Engineer: Which part of the target does this binder cover?

Analyst: A surface of loops and a few strand residues, mixing aromatic and charged side chains, on the B30.2/SPRY domain of human butyrophilin subfamily 1 member A1. All structures and binding outcomes here are computed predictions, not measurements.

Engineer: The target sequence is: SKERLLEELKWKKATLHAVDVTLDPDTAHPHLFLYEDSKSVRLEDSRQKLPEKTERFDSWPCVLGRETFTSGRHYWEVEVGDRTDWAIGVCRENVMKKGFDPMTPENGFWAVELYGNGYWALTPLRTPLPLAGPPRRVGIFLDYESGDISFYNMNDGSDIYTFSNVTFSGPLRPFFCLWSSGKKPLTICPIADGP

The starting 82-residue minibinder is: MKVEDLVKNDTKEDYKRAYEIAKDLSDEEAQRLIKAVKKQINKHKFSWSAKKKLIKAYKEALGTPDPRIALKYLAKFLIDNL

The predicted pose of the binder on its target:
């Protein structure tokens, strides 16, 4: 259809802005273990002995990407595999990392999640998303000036959800959460070889 | 008395009462009580085992549009883990 062609074109344009995201161990919840040169993360029931840091999540099992974005367009992909229990997106660098405050746009988070048999955009009351074949790989596109954060299902290039008309201020960072332990890792995909 | 005062003492008995009356609350009253319950949750340092259960309770609460049911999930967590 015409609508699907426009979505595919939007997605393909986003991929031109690929960035090589890595995970920041200084932000990682103590139960999150980073692997593969900080490209993969798992949640474990054992706790790491890590230095206390103001930037470290202590409640939600989350970690941030090292990269910070203050302008421009940026795209990255996350392999979620068969997992049924994750959230991914973007957040402000200065979000509250201690405690269980809601992860909503009002608090500086813009994410989609899969939990159990449900698929949601993390709006204040959660926005249900169609669960026709959960994604194995998700593309995330940030357009700082336009105020858009888009999520793409890499299985078929379709648009999962777009947060629109956001007035961003300050640095934004990639954002990752896992909701259960003992599963395969979330992995940030390498960007395609280029010059 | 304001509905949020039901949990001001942060006791298991507060949360049992909140759980029992949830069905009788208006949407607005349930939403205010949820906010108060979340505020109390944030003051606690729960063990990792309890935090995993809390994550589940939050997810279940977010899975329903009915704030009375959402409130019951959060109150139940506190009843079981305080």
């Amino acid at each position: 259809s015409k609508e699907r062609l426009l979505e595919e074109l939007k997605w393909k344009k986003a991929t031109l802005h690929a960035v090589d995201v890595t995970l920041d161990p200084d932000t990682a919840h103590p139960h999150l273990f980073l692997y593969e040169d900080s490209k993969s993360v798992r949640l474990e029931d054992s706790r790491q002995k890590l230095p206390e840091k103001t930037e470290r999540f202590d409640s939600w099992p989350c970690v941030l990407g090292r990269e910070t974005f203050t302008s421009g367009r940026h795209y990255w992909e996350v392999e979620v595999g068969d997992r049924t229990d994750w959230a991914i997106g973007v957040c402000r660098e200065n979000v509250m990392k201690k405690g269980f405050d809601p992860m909503t746009p009002e608090n500086g988070f813009w994410a989609v999640e899969l939990y159990g048999n449900g698929y949601w955009a993390l709006t204040p009351l959660r926005t249900p998303l169609p669960l026709a074949g959960p994604p194995r790989r998700v593309g995330i596109f940030l357009d700082y000036e336009s105020g858009d954060i888009s999520f793409y299902n890499m299985n078929d290039g379709s648009d999962i959800y777009t947060f629109s008309n956001v007035t961003f201020s300050g640095p934004l960072r990639p954002f990752f959460c896992l909701w259960s332990s003992g599963k395969k890792p979330l992995t940030i995909c390498p960007i395609a070889d280029g010059p | 008395m304001k509905v949020e005062d039901l949990v001001k003492n942060d006791t298991k008995e507060d949360y049992k009462r909140a759980y029992e009356i949830a069905k009788d609350l208006s949407d607005e009253e349930a939403q205010r009580l949820i906010k108060a319950v979340k505020k109390q949750i944030n003051k606690h340092k729960f063990s990792w085992s309890a935090k995993k259960k809390l994550i589940k309770a939050y997810k279940e609460a977010l899975g329903t549009p009915d704030p009375r049911i959402a409130l019951k999930y959060l109150a139940k967590f506190l009843i079981d883990n305080l």

That is our baseline until a variant beats it. Binder W48, in helix 4, rests against target H29, H31 and L43. Would W48S bind better or worse?

Analyst: Far worse, by prediction. No reliable bound arrangement emerges. Serine probably cannot replace the broad surface of the indole ring.

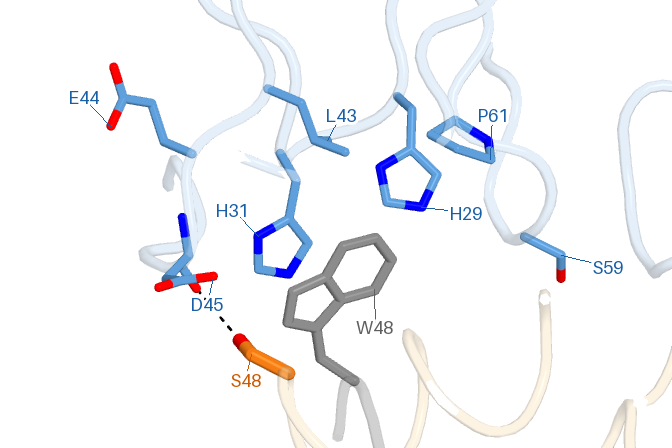
W48S near target H29, H31 and L43, with the old side chain gray, the new one orange and target residues blue. The close-ups each come from a single predicted structure, whose polar contacts are dashed; some don't hold up in repeat predictions, and the text doesn't count them.

Engineer: Does W48H, with a ring facing those same residues, strengthen binding?

Analyst: No, predicted binding weakens sharply, and the binder's placement is again uncertain. A smaller, more polar ring seems insufficient.

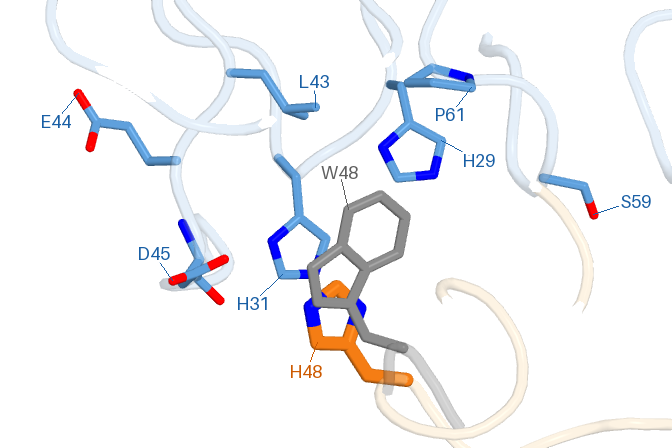
W48H beside target H29, H31 and L43.

Engineer: Binder K59, also in helix 4, lies against target E113, Y115 and W179, with a salt bridge to E113 and a backbone hydrogen bond to target R126. What does K59S do?

Analyst: It severely impairs predicted binding, leaving no dependable complex. Serine may be too short to reach those partners.

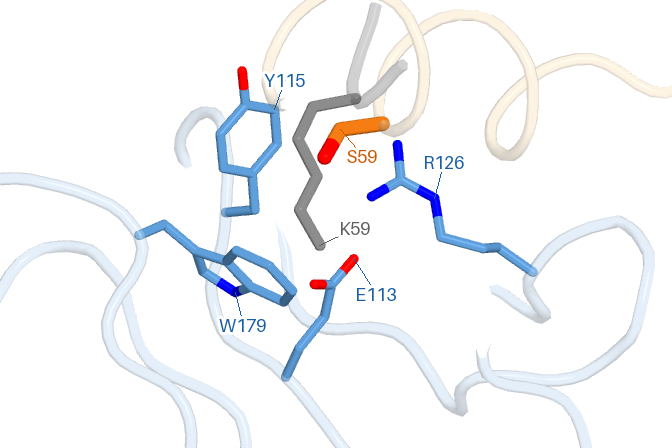
K59S with target E113, Y115, R126 and W179.

Engineer: On the same helix, K52 forms a salt bridge with target D45. Which way does binding move with K52Y?

Analyst: Downward, in the model. Tyrosine meets target S180, which apparently does not repay the lost charge pairing.

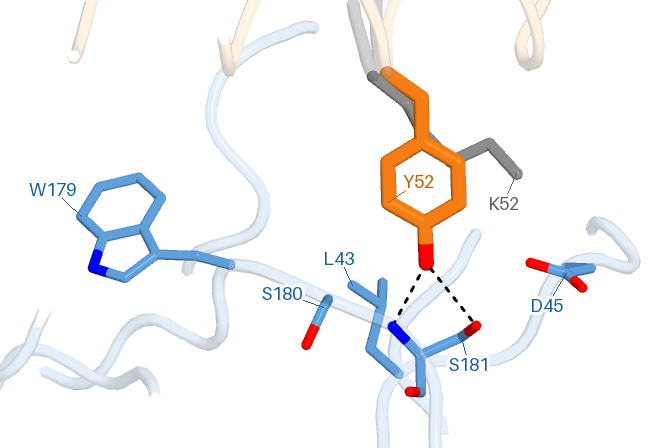
K52Y near target D45 and S180.

Engineer: Nearby, binder L54 leans on target F100. Does L54S retain, exceed or fall short of baseline binding?

Analyst: It is predicted to fall short. Serine still touches F100, and binder N42 gains contact with target G99, so the contacts don't explain the drop.

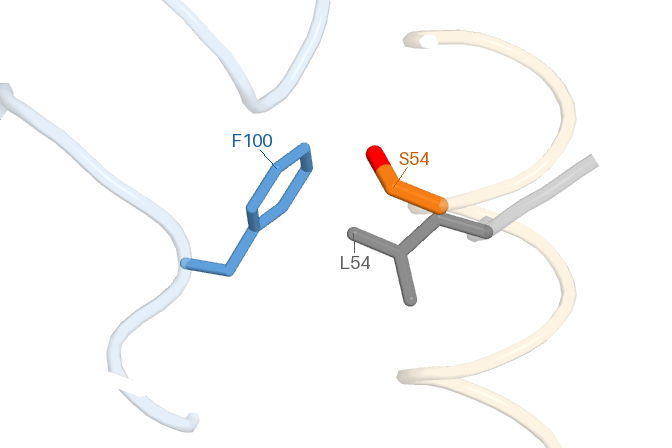
L54S beside target F100.

Engineer: K59Q removes the charge that pairs with target E113. Is it the better binder?

Analyst: No, it is predicted comparable, so lysine stays. Glutamine keeps only the contact with target Y115. Its greater reach than serine may suffice in this baseline.

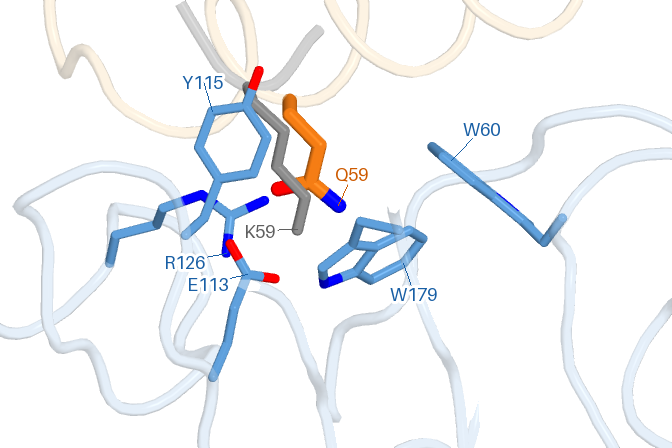
K59Q with target E113, Y115 and W179.

Engineer: Suppose I order W48E, replacing the ring against target H29, H31 and L43. Better or worse?

Analyst: Expect far worse binding. The model finds no convincing placement, plausibly because a flexible acid is a poor substitute for a large, flat ring.

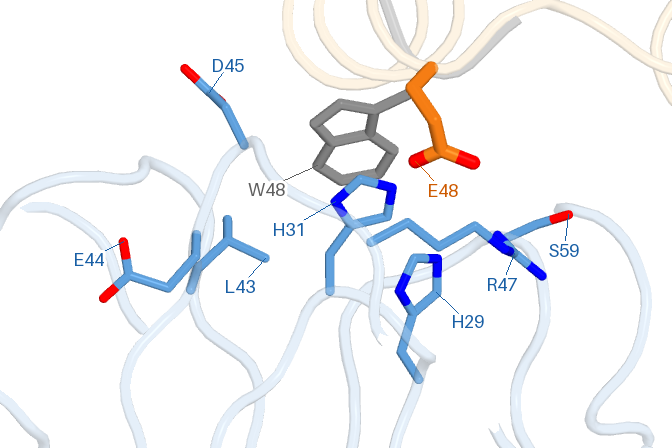
W48E laid onto the earlier design's pose, near target H29, H31 and L43.

Engineer: Does K59E, reversing the charge paired with target E113, give stronger binding?

Analyst: No, computed binding weakens. Glutamate touches target Y115 and forms a salt bridge with target R126, but repulsion from nearby E113 probably outweighs that.

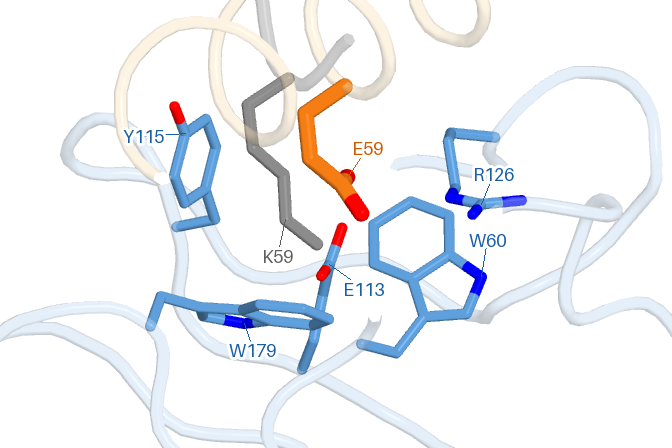
K59E among target E113, Y115 and R126.

Engineer: Binder L62, in helix 4, sits against target R126. Briefly, what about L62Q?

Analyst: It improves predicted binding and joins the baseline. Glutamine also sits against R126. A polar amide may suit that charged neighbour better, though the contacts don't establish why.

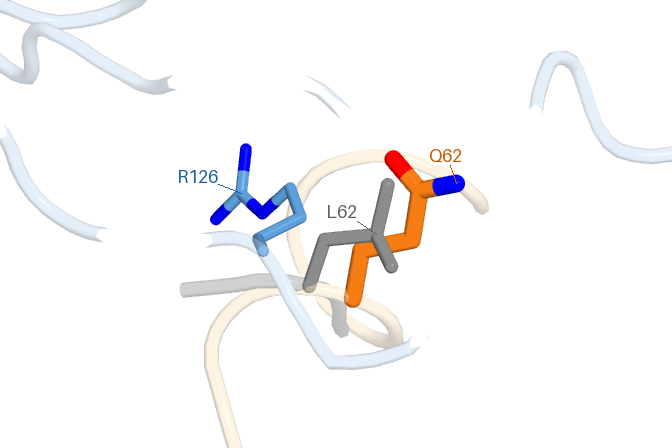
L62Q beside target R126.

Engineer: Where does binding go with L54G, which removes the side chain resting on target F100?

Analyst: Upward, by prediction, so L54G is carried forward too. Glycine only grazes F100, while binder N42 gains contact with target G99. The unfavorable serine variant gained that contact as well, so the benefit remains unexplained.

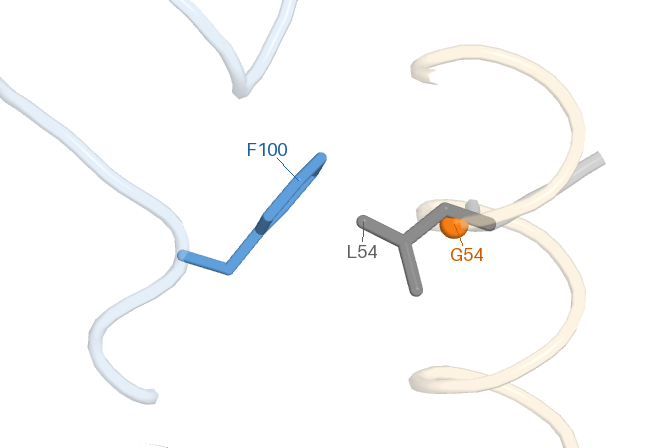
L54G next to target F100.

Engineer: In this L54G/L62Q baseline, W48 contacts target H29, H31, L43 and D45, and hydrogen bonds to D45. Does W48H here retain, exceed or fall short of its binding?

Analyst: It falls far short in the model. Histidine keeps only H31, suggesting that it cannot span the patch tryptophan covers.

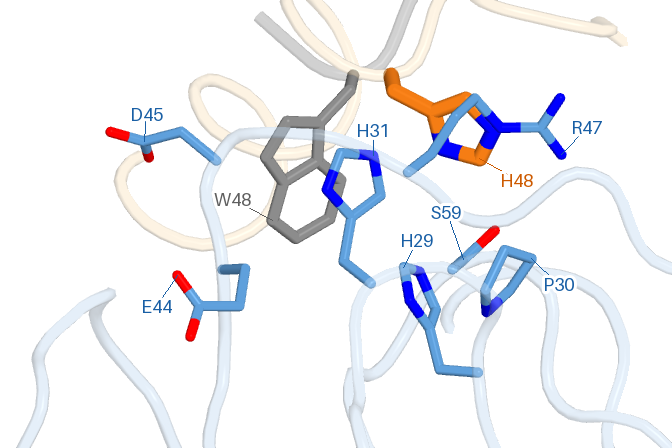
W48H near target H29, H31 and D45.

Engineer: Binder K59 now pairs with target E113, touches target Y115 and W179, and lies near the target's positive R126. Is K59Q better in this setting?

Analyst: No, it is predicted far worse. Glutamine touches both aromatic rings, but the salt bridge goes, as does binder N42's hydrogen bond to target D101. The same substitution was neutral earlier, so the value of the charge seems to depend on the surrounding sequence.

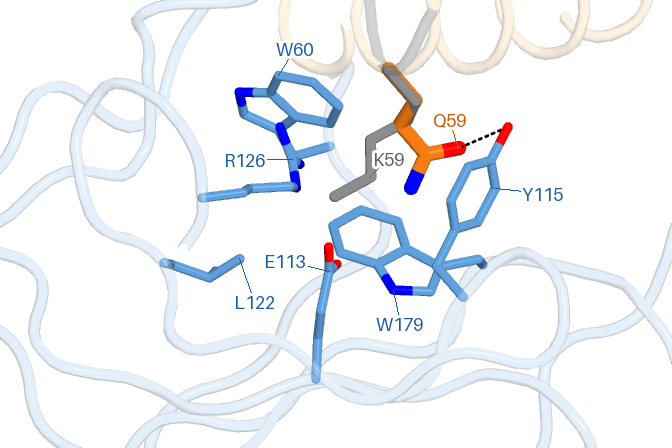
K59Q among target E113, Y115, R126 and W179.

Engineer: Binder K56, in helix 4, just brushes target Y115. If I order K56V, should I expect better or worse binding?

Analyst: Neither; the prediction is about the same, and the baseline stands. Valine also hardly reaches Y115, suggesting a peripheral position.

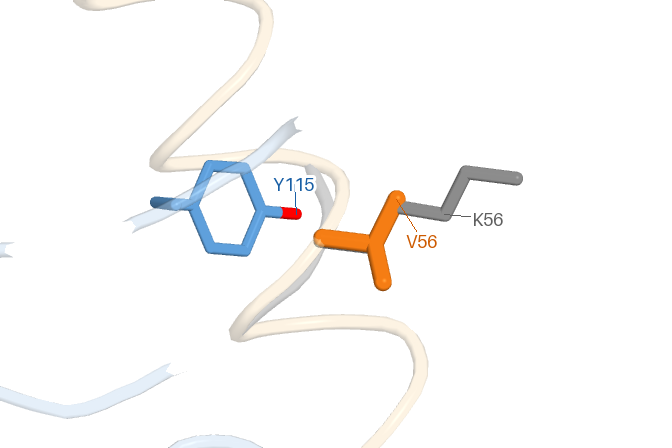
K56V beside target Y115.

Engineer: Does K59F strengthen binding, replacing the lysine that meets target E113, Y115 and W179?

Analyst: No, modelled binding weakens greatly. Phenylalanine contacts target W60, E113, Y115, R126 and W179, with a backbone hydrogen bond to R126. The likely cost is covering acidic E113 without supplying a countercharge.

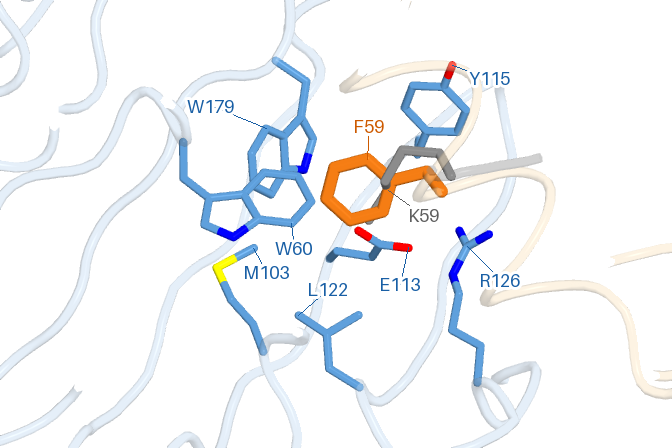
K59F among target W60, E113, Y115, R126 and W179.

Engineer: Binder Q62 rests on target R126. What is the effect of Q62W?

Analyst: It impairs predicted binding. Tryptophan spreads across target P102, M103, T104, L122 and R126, and hydrogen bonds to the target backbone at T123 and P124. Those added contacts don't explain the loss, though the bulk may be awkward to accommodate.

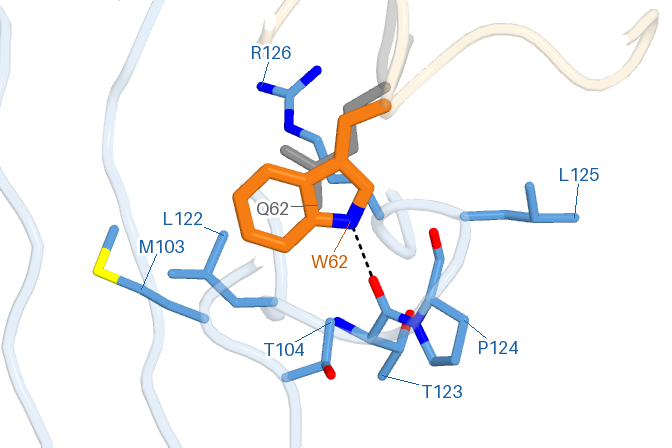
Q62W near target M103, T104, L122 and R126.

Engineer: In binder helix 3, K38 scarcely reaches target P102. Which direction does K38Q take binding?

Analyst: Upward in the prediction, and it enters the baseline. Glutamine still only skims P102. Elsewhere, binder W48 gains target P61, and binder K59's charge is no longer close to target R126, although binder N42 loses its hydrogen bond to target D101. The benefit may be indirect, through a small shift in how the binder sits.

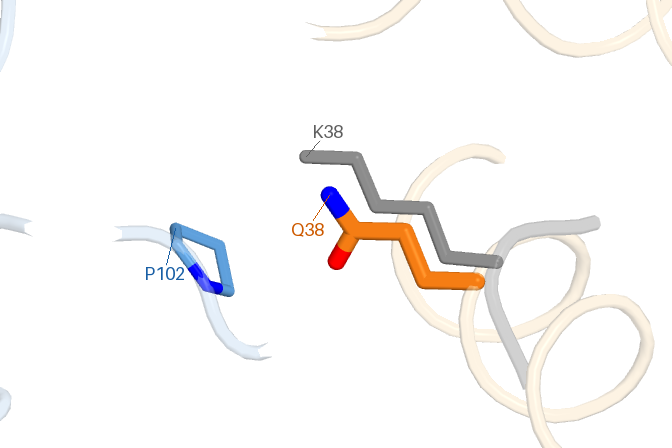
K38Q beside target P102.

Engineer: Binder K59 now has its salt bridge to target E113, packing against target Y115 and W179, and a backbone hydrogen bond to target R126. Does K59F match, exceed or fall short of this baseline?

Analyst: Its predicted binding falls short. Phenylalanine keeps only the aromatic contacts, and binder I55 loses touch with target W179. Again, a ring seems unable to compensate for the missing charge pair.

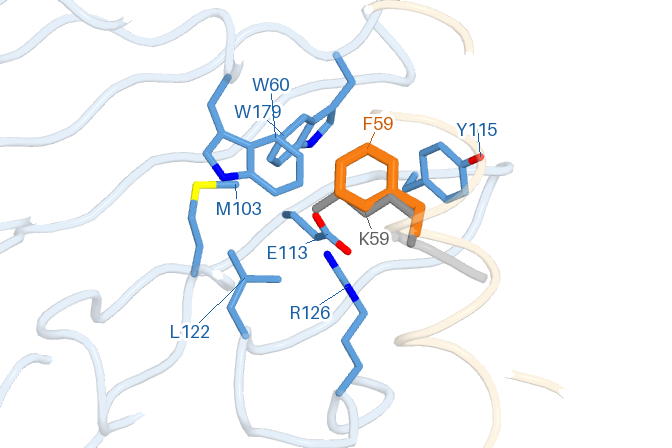
K59F with target E113, Y115 and W179.

Engineer: Which design ranks highest overall?

Analyst: K38Q/L54G/L62Q, which has a confidently modelled interface and is predicted to bind far better than the start. Its sequence is: MKVEDLVKNDTKEDYKRAYEIAKDLSDEEAQRLIKAVQKQINKHKFSWSAKKKGIKAYKEAQGTPDPRIALKYLAKFLIDNL

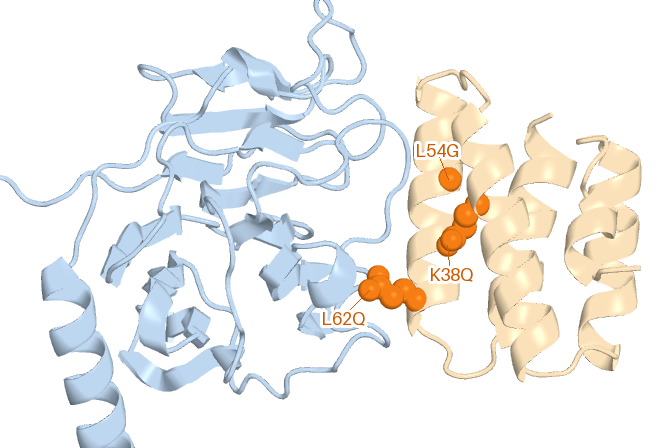
The final complex, with the target pale blue, the binder pale orange and side chains that differ from the start as orange spheres.

Engineer: So what does this target want from a binder?

Analyst: The predictions favor an interface carried by helix 4. They want tryptophan at binder position 48, covering target H29, H31, L43 and P61 and hydrogen bonding to D45. Lysines at binder positions 52 and 59 suit the target's acidic D45 and E113, with K59 also lying along target Y115 and W179.

Binder I55 and Y58 provide hydrophobic packing against target W60 and F100, while binder N42 and K51 hydrogen bond to the target backbone at F100 and D58, respectively. No variant tests these roles. Elsewhere on the binder, the predictions prefer glutamine at 38 and 62 and glycine at 54, and accept lysine or valine at 56.

They argue against smaller or acidic residues at 48, tyrosine at 52, serine at 54 and tryptophan at 62. At 59, they disfavor serine, glutamate and phenylalanine, and tolerate glutamine only in the starting sequence. On this surface, matching shape and charge appears to matter more than adding contacts.